The target is a PBP domain-containing protein from Gammaproteobacteria.

Target sequence: MNIKFAVAGFALWACSAFATEVVTHPAVAMDQLTVTQLRAIYSMRQQNWPDGTTIRVFVLSAKNPIHQSFAKEKLQMFPYQLDRIWQKITYSGLGSAPVVLASEQQMREVVANTEGAIGYIENSDELSKLKVIHVTQ

Starting binder sequence: DSEEELEELYDFLEELFNKHQRRDFELYKEAQDAGDEDLQDRIQKEMDEKIDEAFEEFLEKMRRRRRRRQ

Every structure here, and every effect of a sequence change on binding, is inferred by computation rather than measured.

Design 1. With the starting binder as the reference, what does L6->Q in its first helix do?

Result: It is predicted to weaken binding. Neither binder settles convincingly on the target, so no contact explains the cost of this more polar side chain.

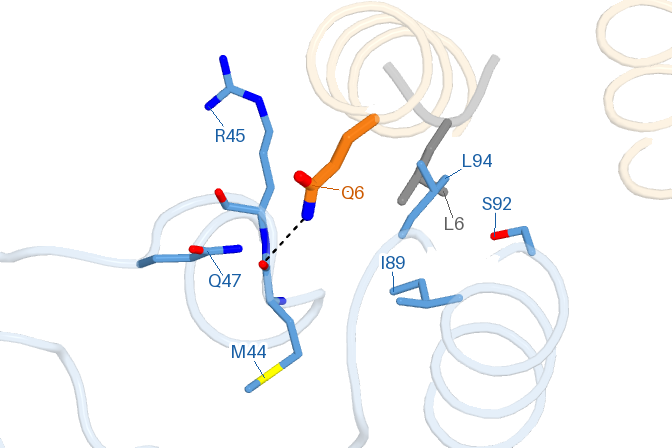
Binder L6->Q near target M44, R45, I89 and L94, with the old side chain gray, the new one orange and target residues blue. Dashes in these pictures mark polar contacts in a single prediction; some don't hold up in repeat predictions, and the text doesn't count them.

Design 2. How does the binder fare with R22->L and Y28->I in the first helix, plus Q44->Y and D48->W in the second?

Result: The calculation disfavors the set. The binder becomes more hydrophobic but still has no reliable placement from which to read contacts.

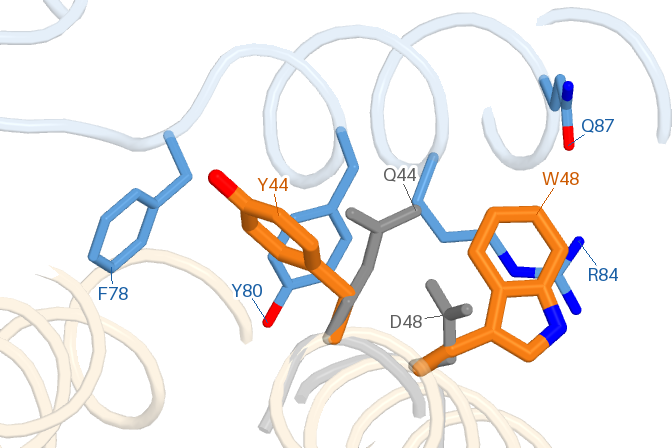
Binder D48->W and Q44->Y near target F78, Y80 and R84, with the old binder overlaid on the new pose.

Design 3. What follows from reversing a first-helix charge with E14->R?

Result: Predicted binding weakens. The pose is uncertain with either residue, leaving the cause open.

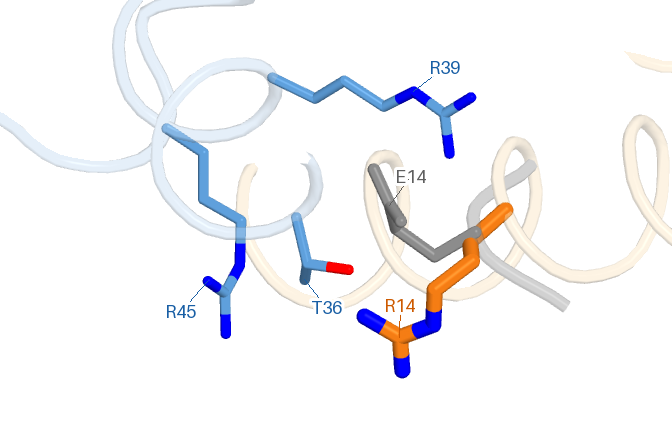
Binder E14->R with target T36, R39 and R45.

Design 4. What is the effect of M47->Q in the second helix?

Result: It is predicted to strengthen binding greatly, and this design becomes the reference. A defined pose emerges, with binder Q47 against target F78. That contact alone hardly explains so large a gain, though a polar amide in place of methionine may help the helices settle into one arrangement.

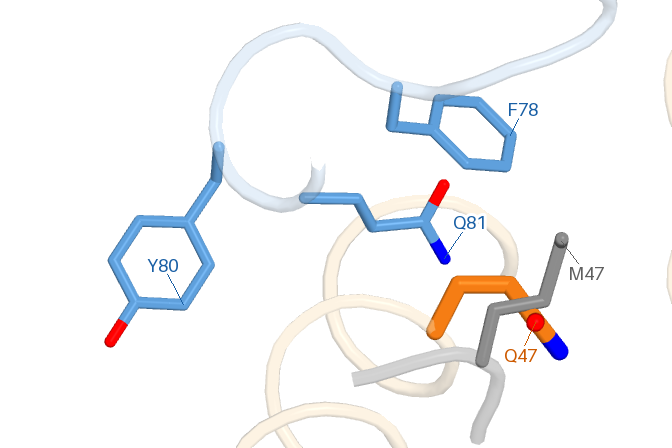
Binder M47->Q with target F78, Y80 and Q81.

Design 5. What happens when F17->Y adds a hydroxyl to a first-helix ring?

Result: The calculation strongly disfavors it. Binder F17 nestles among target R39, M77, Q81 and I85, whereas tyrosine keeps only R39. Binder Y10 also loses target I89, and new second-helix contacts with target R84 and K88 do not compensate. The site probably accommodates a plain ring better than one with a polar tip.

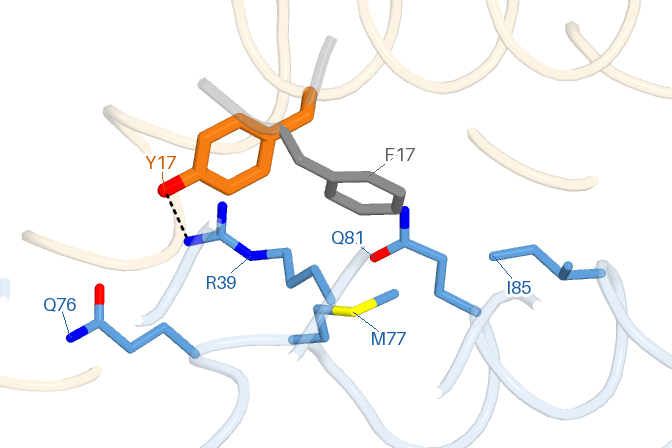
Binder F17->Y with target R39, M77, Q81 and I85.

Design 6. What comes of E7->I and F25->L in the first helix, with Q47->E and D48->Y in the second?

Result: Binding is predicted to weaken sharply, and the pose becomes unreliable. In the reference, binder E7 pairs with target R45, binder F25 lies across target K72, Q76, M77 and F78, and binder Q47 and D48 meet target F78 and Y80, respectively. Disturbing any of these could be responsible.

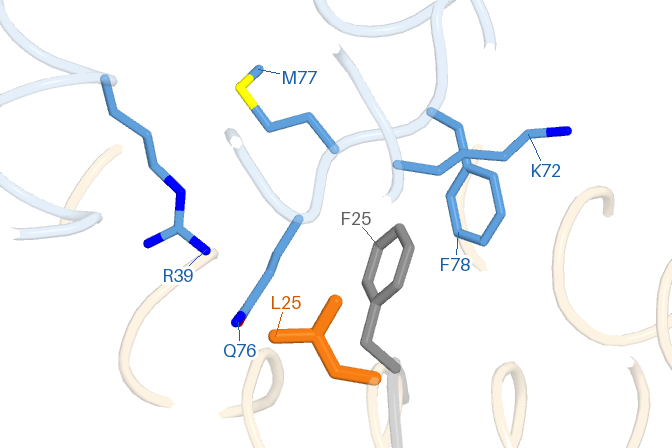
Binder F25->L overlaid on the reference pose, with target K72, Q76, M77 and F78.

Design 7. How do first-helix E14->R and F17->L combine with second-helix F55->P?

Result: They are heavily disfavored, leaving no dependable pose. Arginine puts a like charge where binder E14 paired with target R45, and leucine removes the ring at binder position 17. Proline, which tends to break helices, replaces a residue lying on target R84, I85 and K88. Each is a plausible liability.

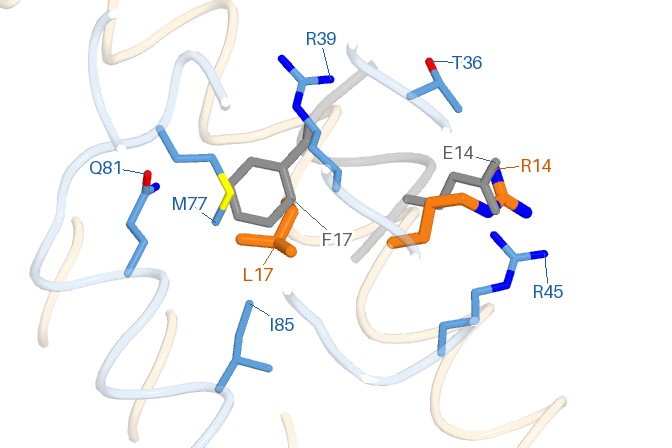
Binder F17->L and E14->R with target R39, R45, M77, Q81 and I85.

Design 8. What do L6->R, E7->R, Y10->D and Q21->G do together in the first helix?

Result: Predicted binding falls steeply. Binder Y10 had hydrogen-bonded to the backbone of target S43 and rested on target S43, R45 and I89; aspartate keeps only R45, forming a salt bridge. Binder R6 reaches target Q47 and the backbone of target L94. But the pose moves, binder positions 7 and 11 lose their salt bridges to target R45, and binder position 21 loses its hydrogen bond to target Q81. The new polar contacts seem a poor exchange.

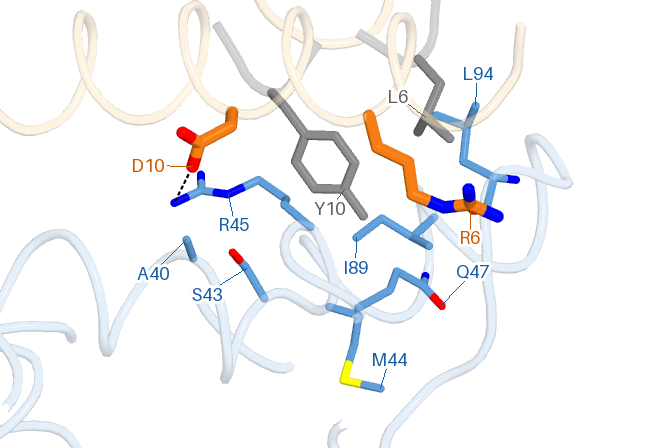
Binder Y10->D and L6->R with target S43, R45, I89 and L94.

Design 9. What is predicted for S2->I, R22->K and F25->A, all in the first helix?

Result: Much weaker binding. Binder position 2 leaves target L94, while position 22 has no lasting contact either way. Alanine keeps only target F78 from the broad patch under binder F25. The binder shifts, and its I51 and D52 lose target Y80. Losing the large side chain is a likely contributor, though it is not tested alone.

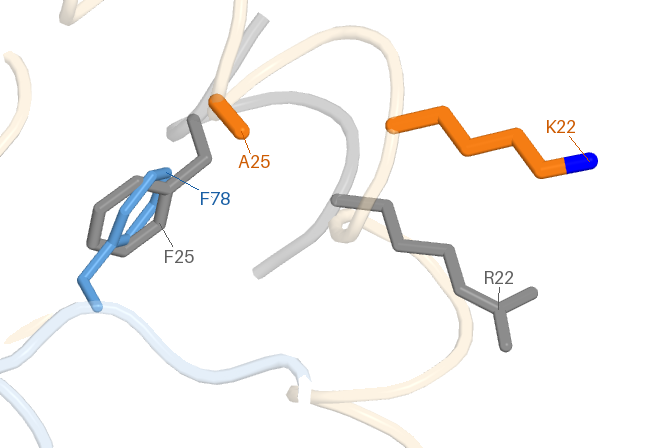
Binder F25->A and R22->K with target F78, the old binder overlaid on the new pose.

Design 10. How does the calculation treat Y10->I, F17->E and F25->N in the first helix, with L59->S in the second?

Result: It disfavors them by a wide margin. Binder I10 cannot make the tyrosine's hydrogen bond to target S43, binder E17 keeps only target Q81, and binder N25 only target F78. Serine gives up binder L59's faint contact with target K88. As the pose changes, the second helix loses contacts with target F78 and Y80. Stripping away the aromatic rings probably leaves too little packing.

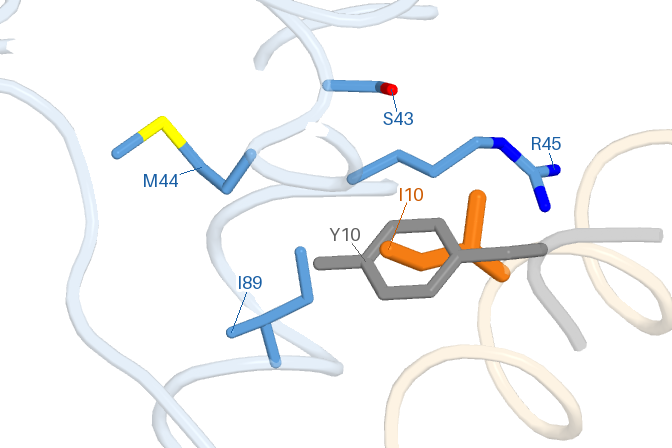
Binder Y10->I with target S43, R45 and I89.

Design 11. What about S2->L in the first helix, with Q44->V and F55->T in the second?

Result: The set is predicted to weaken binding greatly, and no trustworthy pose remains. The original residues met target L94, F78 and the R84/I85/K88 patch, respectively. Valine and threonine branch close to the backbone and suit helices poorly, so the second helix itself may suffer.

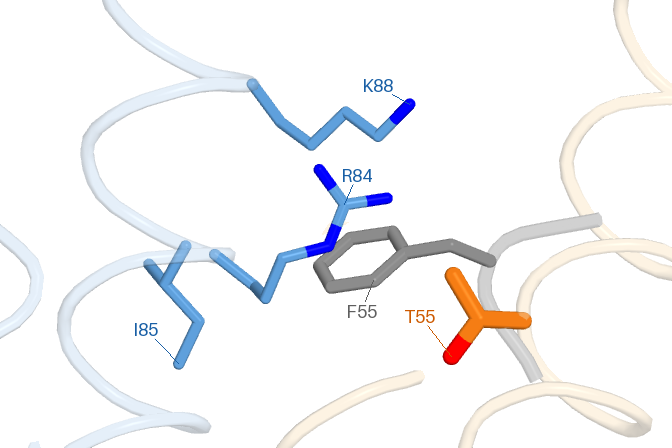
Binder F55->T overlaid on the reference pose, with target R84, I85 and K88.

Design 12. What results from first-helix D11->N, E14->I and F17->G, together with second-helix I51->L?

Result: The calculation strongly disfavors this design and cannot place it with confidence. Binder D11 and E14 both formed salt bridges with target R45, which neutral residues cannot do. Glycine removes the side chain at binder position 17, and leucine reshapes one that met target Y80 and Q81. Their separate costs are unknown.

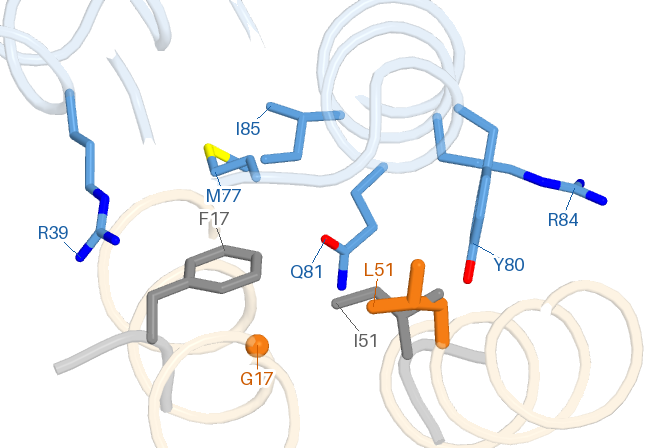
Binder F17->G and I51->L with target R39, M77, Y80, Q81 and I85.

Design 13. How do L13->I and F17->Y in the first helix fare alongside F55->L in the second?

Result: Predicted binding is far weaker. Binder position 13 stays on target I85. Binder Y17 hydrogen-bonds to target Q81 but loses I85, and binder L55 only grazes target R84. Binder E14 also loses its salt bridge to target R45. Since F17->Y is costly alone, it may account for much of the decline.

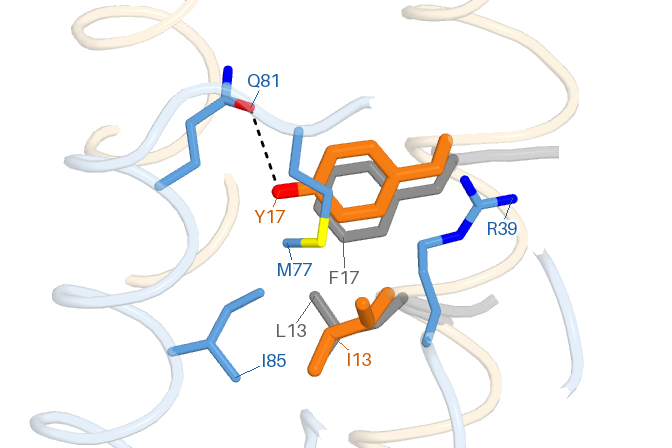
Binder F17->Y and L13->I with target R39, M77, Q81 and I85.

Design 14. What happens with L6->Q, F17->Y and F25->I in the first helix and F55->L in the second?

Result: Binding is predicted to weaken markedly, with no clear pose. Binder L6 had rested on target L94, and each phenylalanine covered a broad patch. L6->Q and F17->Y are each disfavored alone in earlier designs, so this says little about the other substitutions.

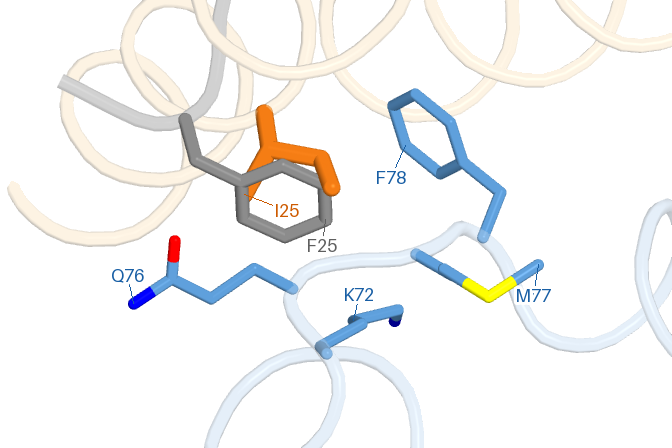
Binder F25->I with target K72, Q76, M77 and F78.

Design 15. What is the effect of first-helix Y10->D and D11->R with second-helix Q47->A?

Result: The combination is disfavored. Binder A47 still touches target F78, but binder D10 merely brushes target R45, and the salt bridges from binder positions 7 and 11 to that arginine disappear. Binder F17 also loses target M77 and Q81. A looser hold on the target's R45 loop may be the cause.

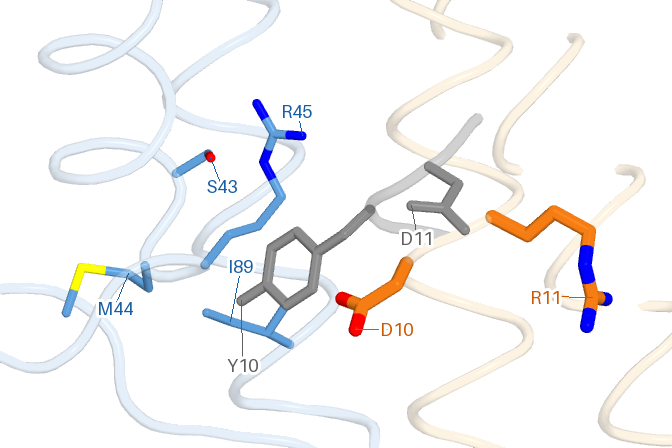
Binder Y10->D and D11->R with target S43, R45 and I89.

Design 16. What does D48->N, which removes a second-helix charge, do alone?

Result: It is predicted to weaken binding greatly. Both residues lie against target Y80, and the only contact lost is between binder F17 and target R39. The contacts do not explain an effect this large.

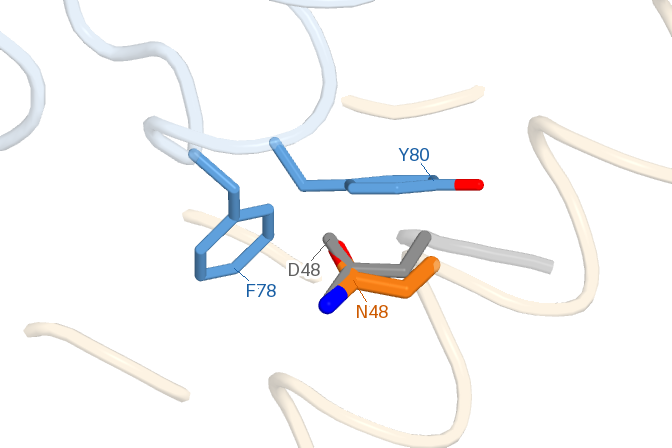
Binder D48->N with target F78 and Y80.

Design 17. What follows from E14->D and Q21->L in the first helix, with D48->M in the second?

Result: The calculation prefers the reference. The shorter binder D14 touches target R45 without a salt bridge, binder L21 cannot hydrogen-bond to target Q81, and binder M48 meets target R84 instead of Y80. The altered pose also brings binder R22 near the like-charged target R39. Polar pairing appears to suffer overall.

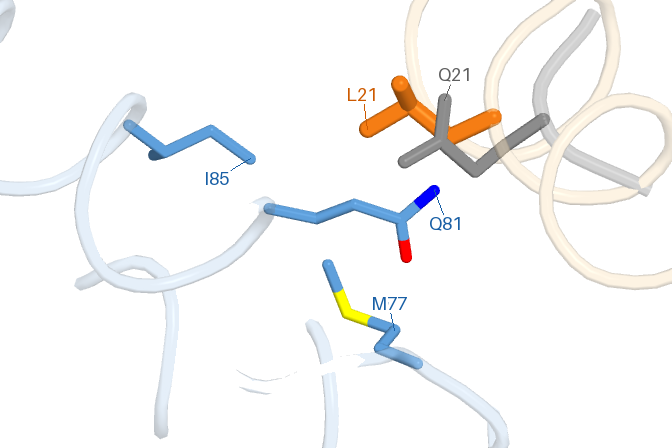
Binder Q21->L with target M77, Q81 and I85, the old binder overlaid on the new pose.

Design 18. How does the binder respond to L9->F in the first helix, plus I51->F and L59->F in the second?

Result: The calculation strongly favors the set, which becomes the reference. Binder L9 and L59 had only skimmed target K88; now binder F9 packs against target I85 and I89, and binder F59 against K88. Binder F51 keeps target Q81 and trades Y80 for R84 and I85. Binder Y10 loses target I89 but gains a backbone hydrogen bond with target R45, and binder E56 pairs with target R84. Larger rings probably cover the target helix's isoleucines and long hydrocarbon stems better, though no single substitution can be credited.

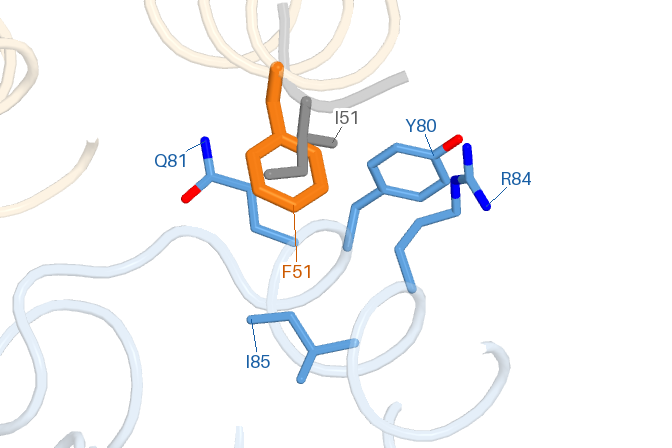
Binder I51->F with target Y80, Q81, R84 and I85.

Design 19. What comes of F25->M in the first helix, with Q44->E, D48->N and F55->L in the second?

Result: They are predicted to strengthen binding, giving a new reference. Binder E44 stays on target F78 and adds a salt bridge to target K72, a plausible source of the gain. Binder M25 keeps target K72, Q76 and F78 while losing M77, and binder N48 stays on target Y80. Binder L55 retains only target R84, perhaps affordable with F51 and F59 nearby. Binder F9 trades target I85 for K88, and binder E56 loses its salt bridge. D48->N, costly alone, is carried along here, so its effect may depend on context.

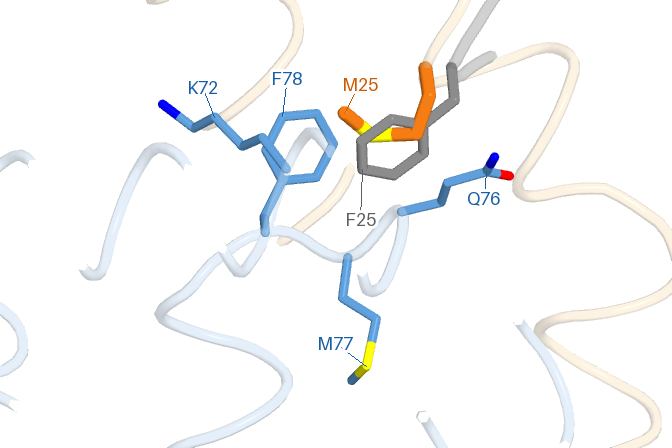
Binder F25->M with target K72, Q76, M77 and F78.

Design 19 is the best overall, with a confident interface and far stronger predicted binding than the start. It carries L9->F, F25->M, Q44->E, M47->Q, D48->N, I51->F, F55->L and L59->F.

Final binder sequence: DSEEELEEFYDFLEELFNKHQRRDMELYKEAQDAGDEDLQDRIEKEQNEKFDEALEEFFEKMRRRRRRRQ

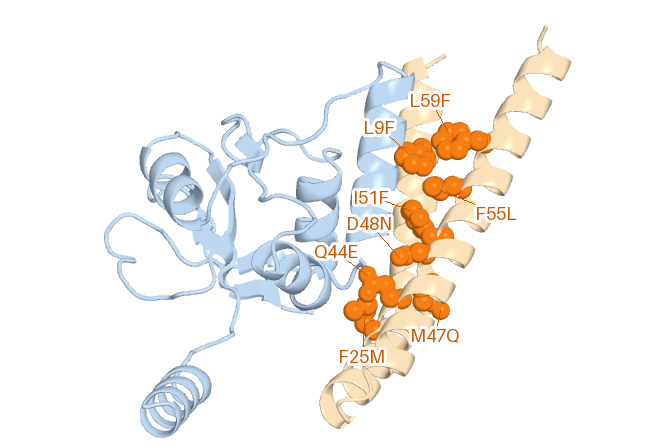
The final complex, with the target pale blue, the binder pale orange and side chains that differ from the start as orange spheres.

The predictions favor broad nonpolar cover of the target helix from Q81 to I89, supplied by binder F9, L13, F17, F51 and F59. Around the target's R45 loop, they favor acidic residues at binder positions 7, 11 and 14, a tyrosine at 10 that can hydrogen-bond to the backbone of target S43, and leucine at 6 against target L94.

Near target K72 and F78, the favored binder has methionine or phenylalanine at 25, tyrosine at 28, glutamate at 44 and glutamine at 47. Binder Q21 hydrogen-bonds to target Q76 and Q81, while binder D52 ties together target Y80 and R84.

The calculation disfavors tyrosine at binder position 17, positive charges facing target R45, small residues at binder positions 10, 17 or 25, and proline or glycine within the binder's helices. Only the first of these is tested alone in a well-defined pose; the others rest mainly on substitutions made together.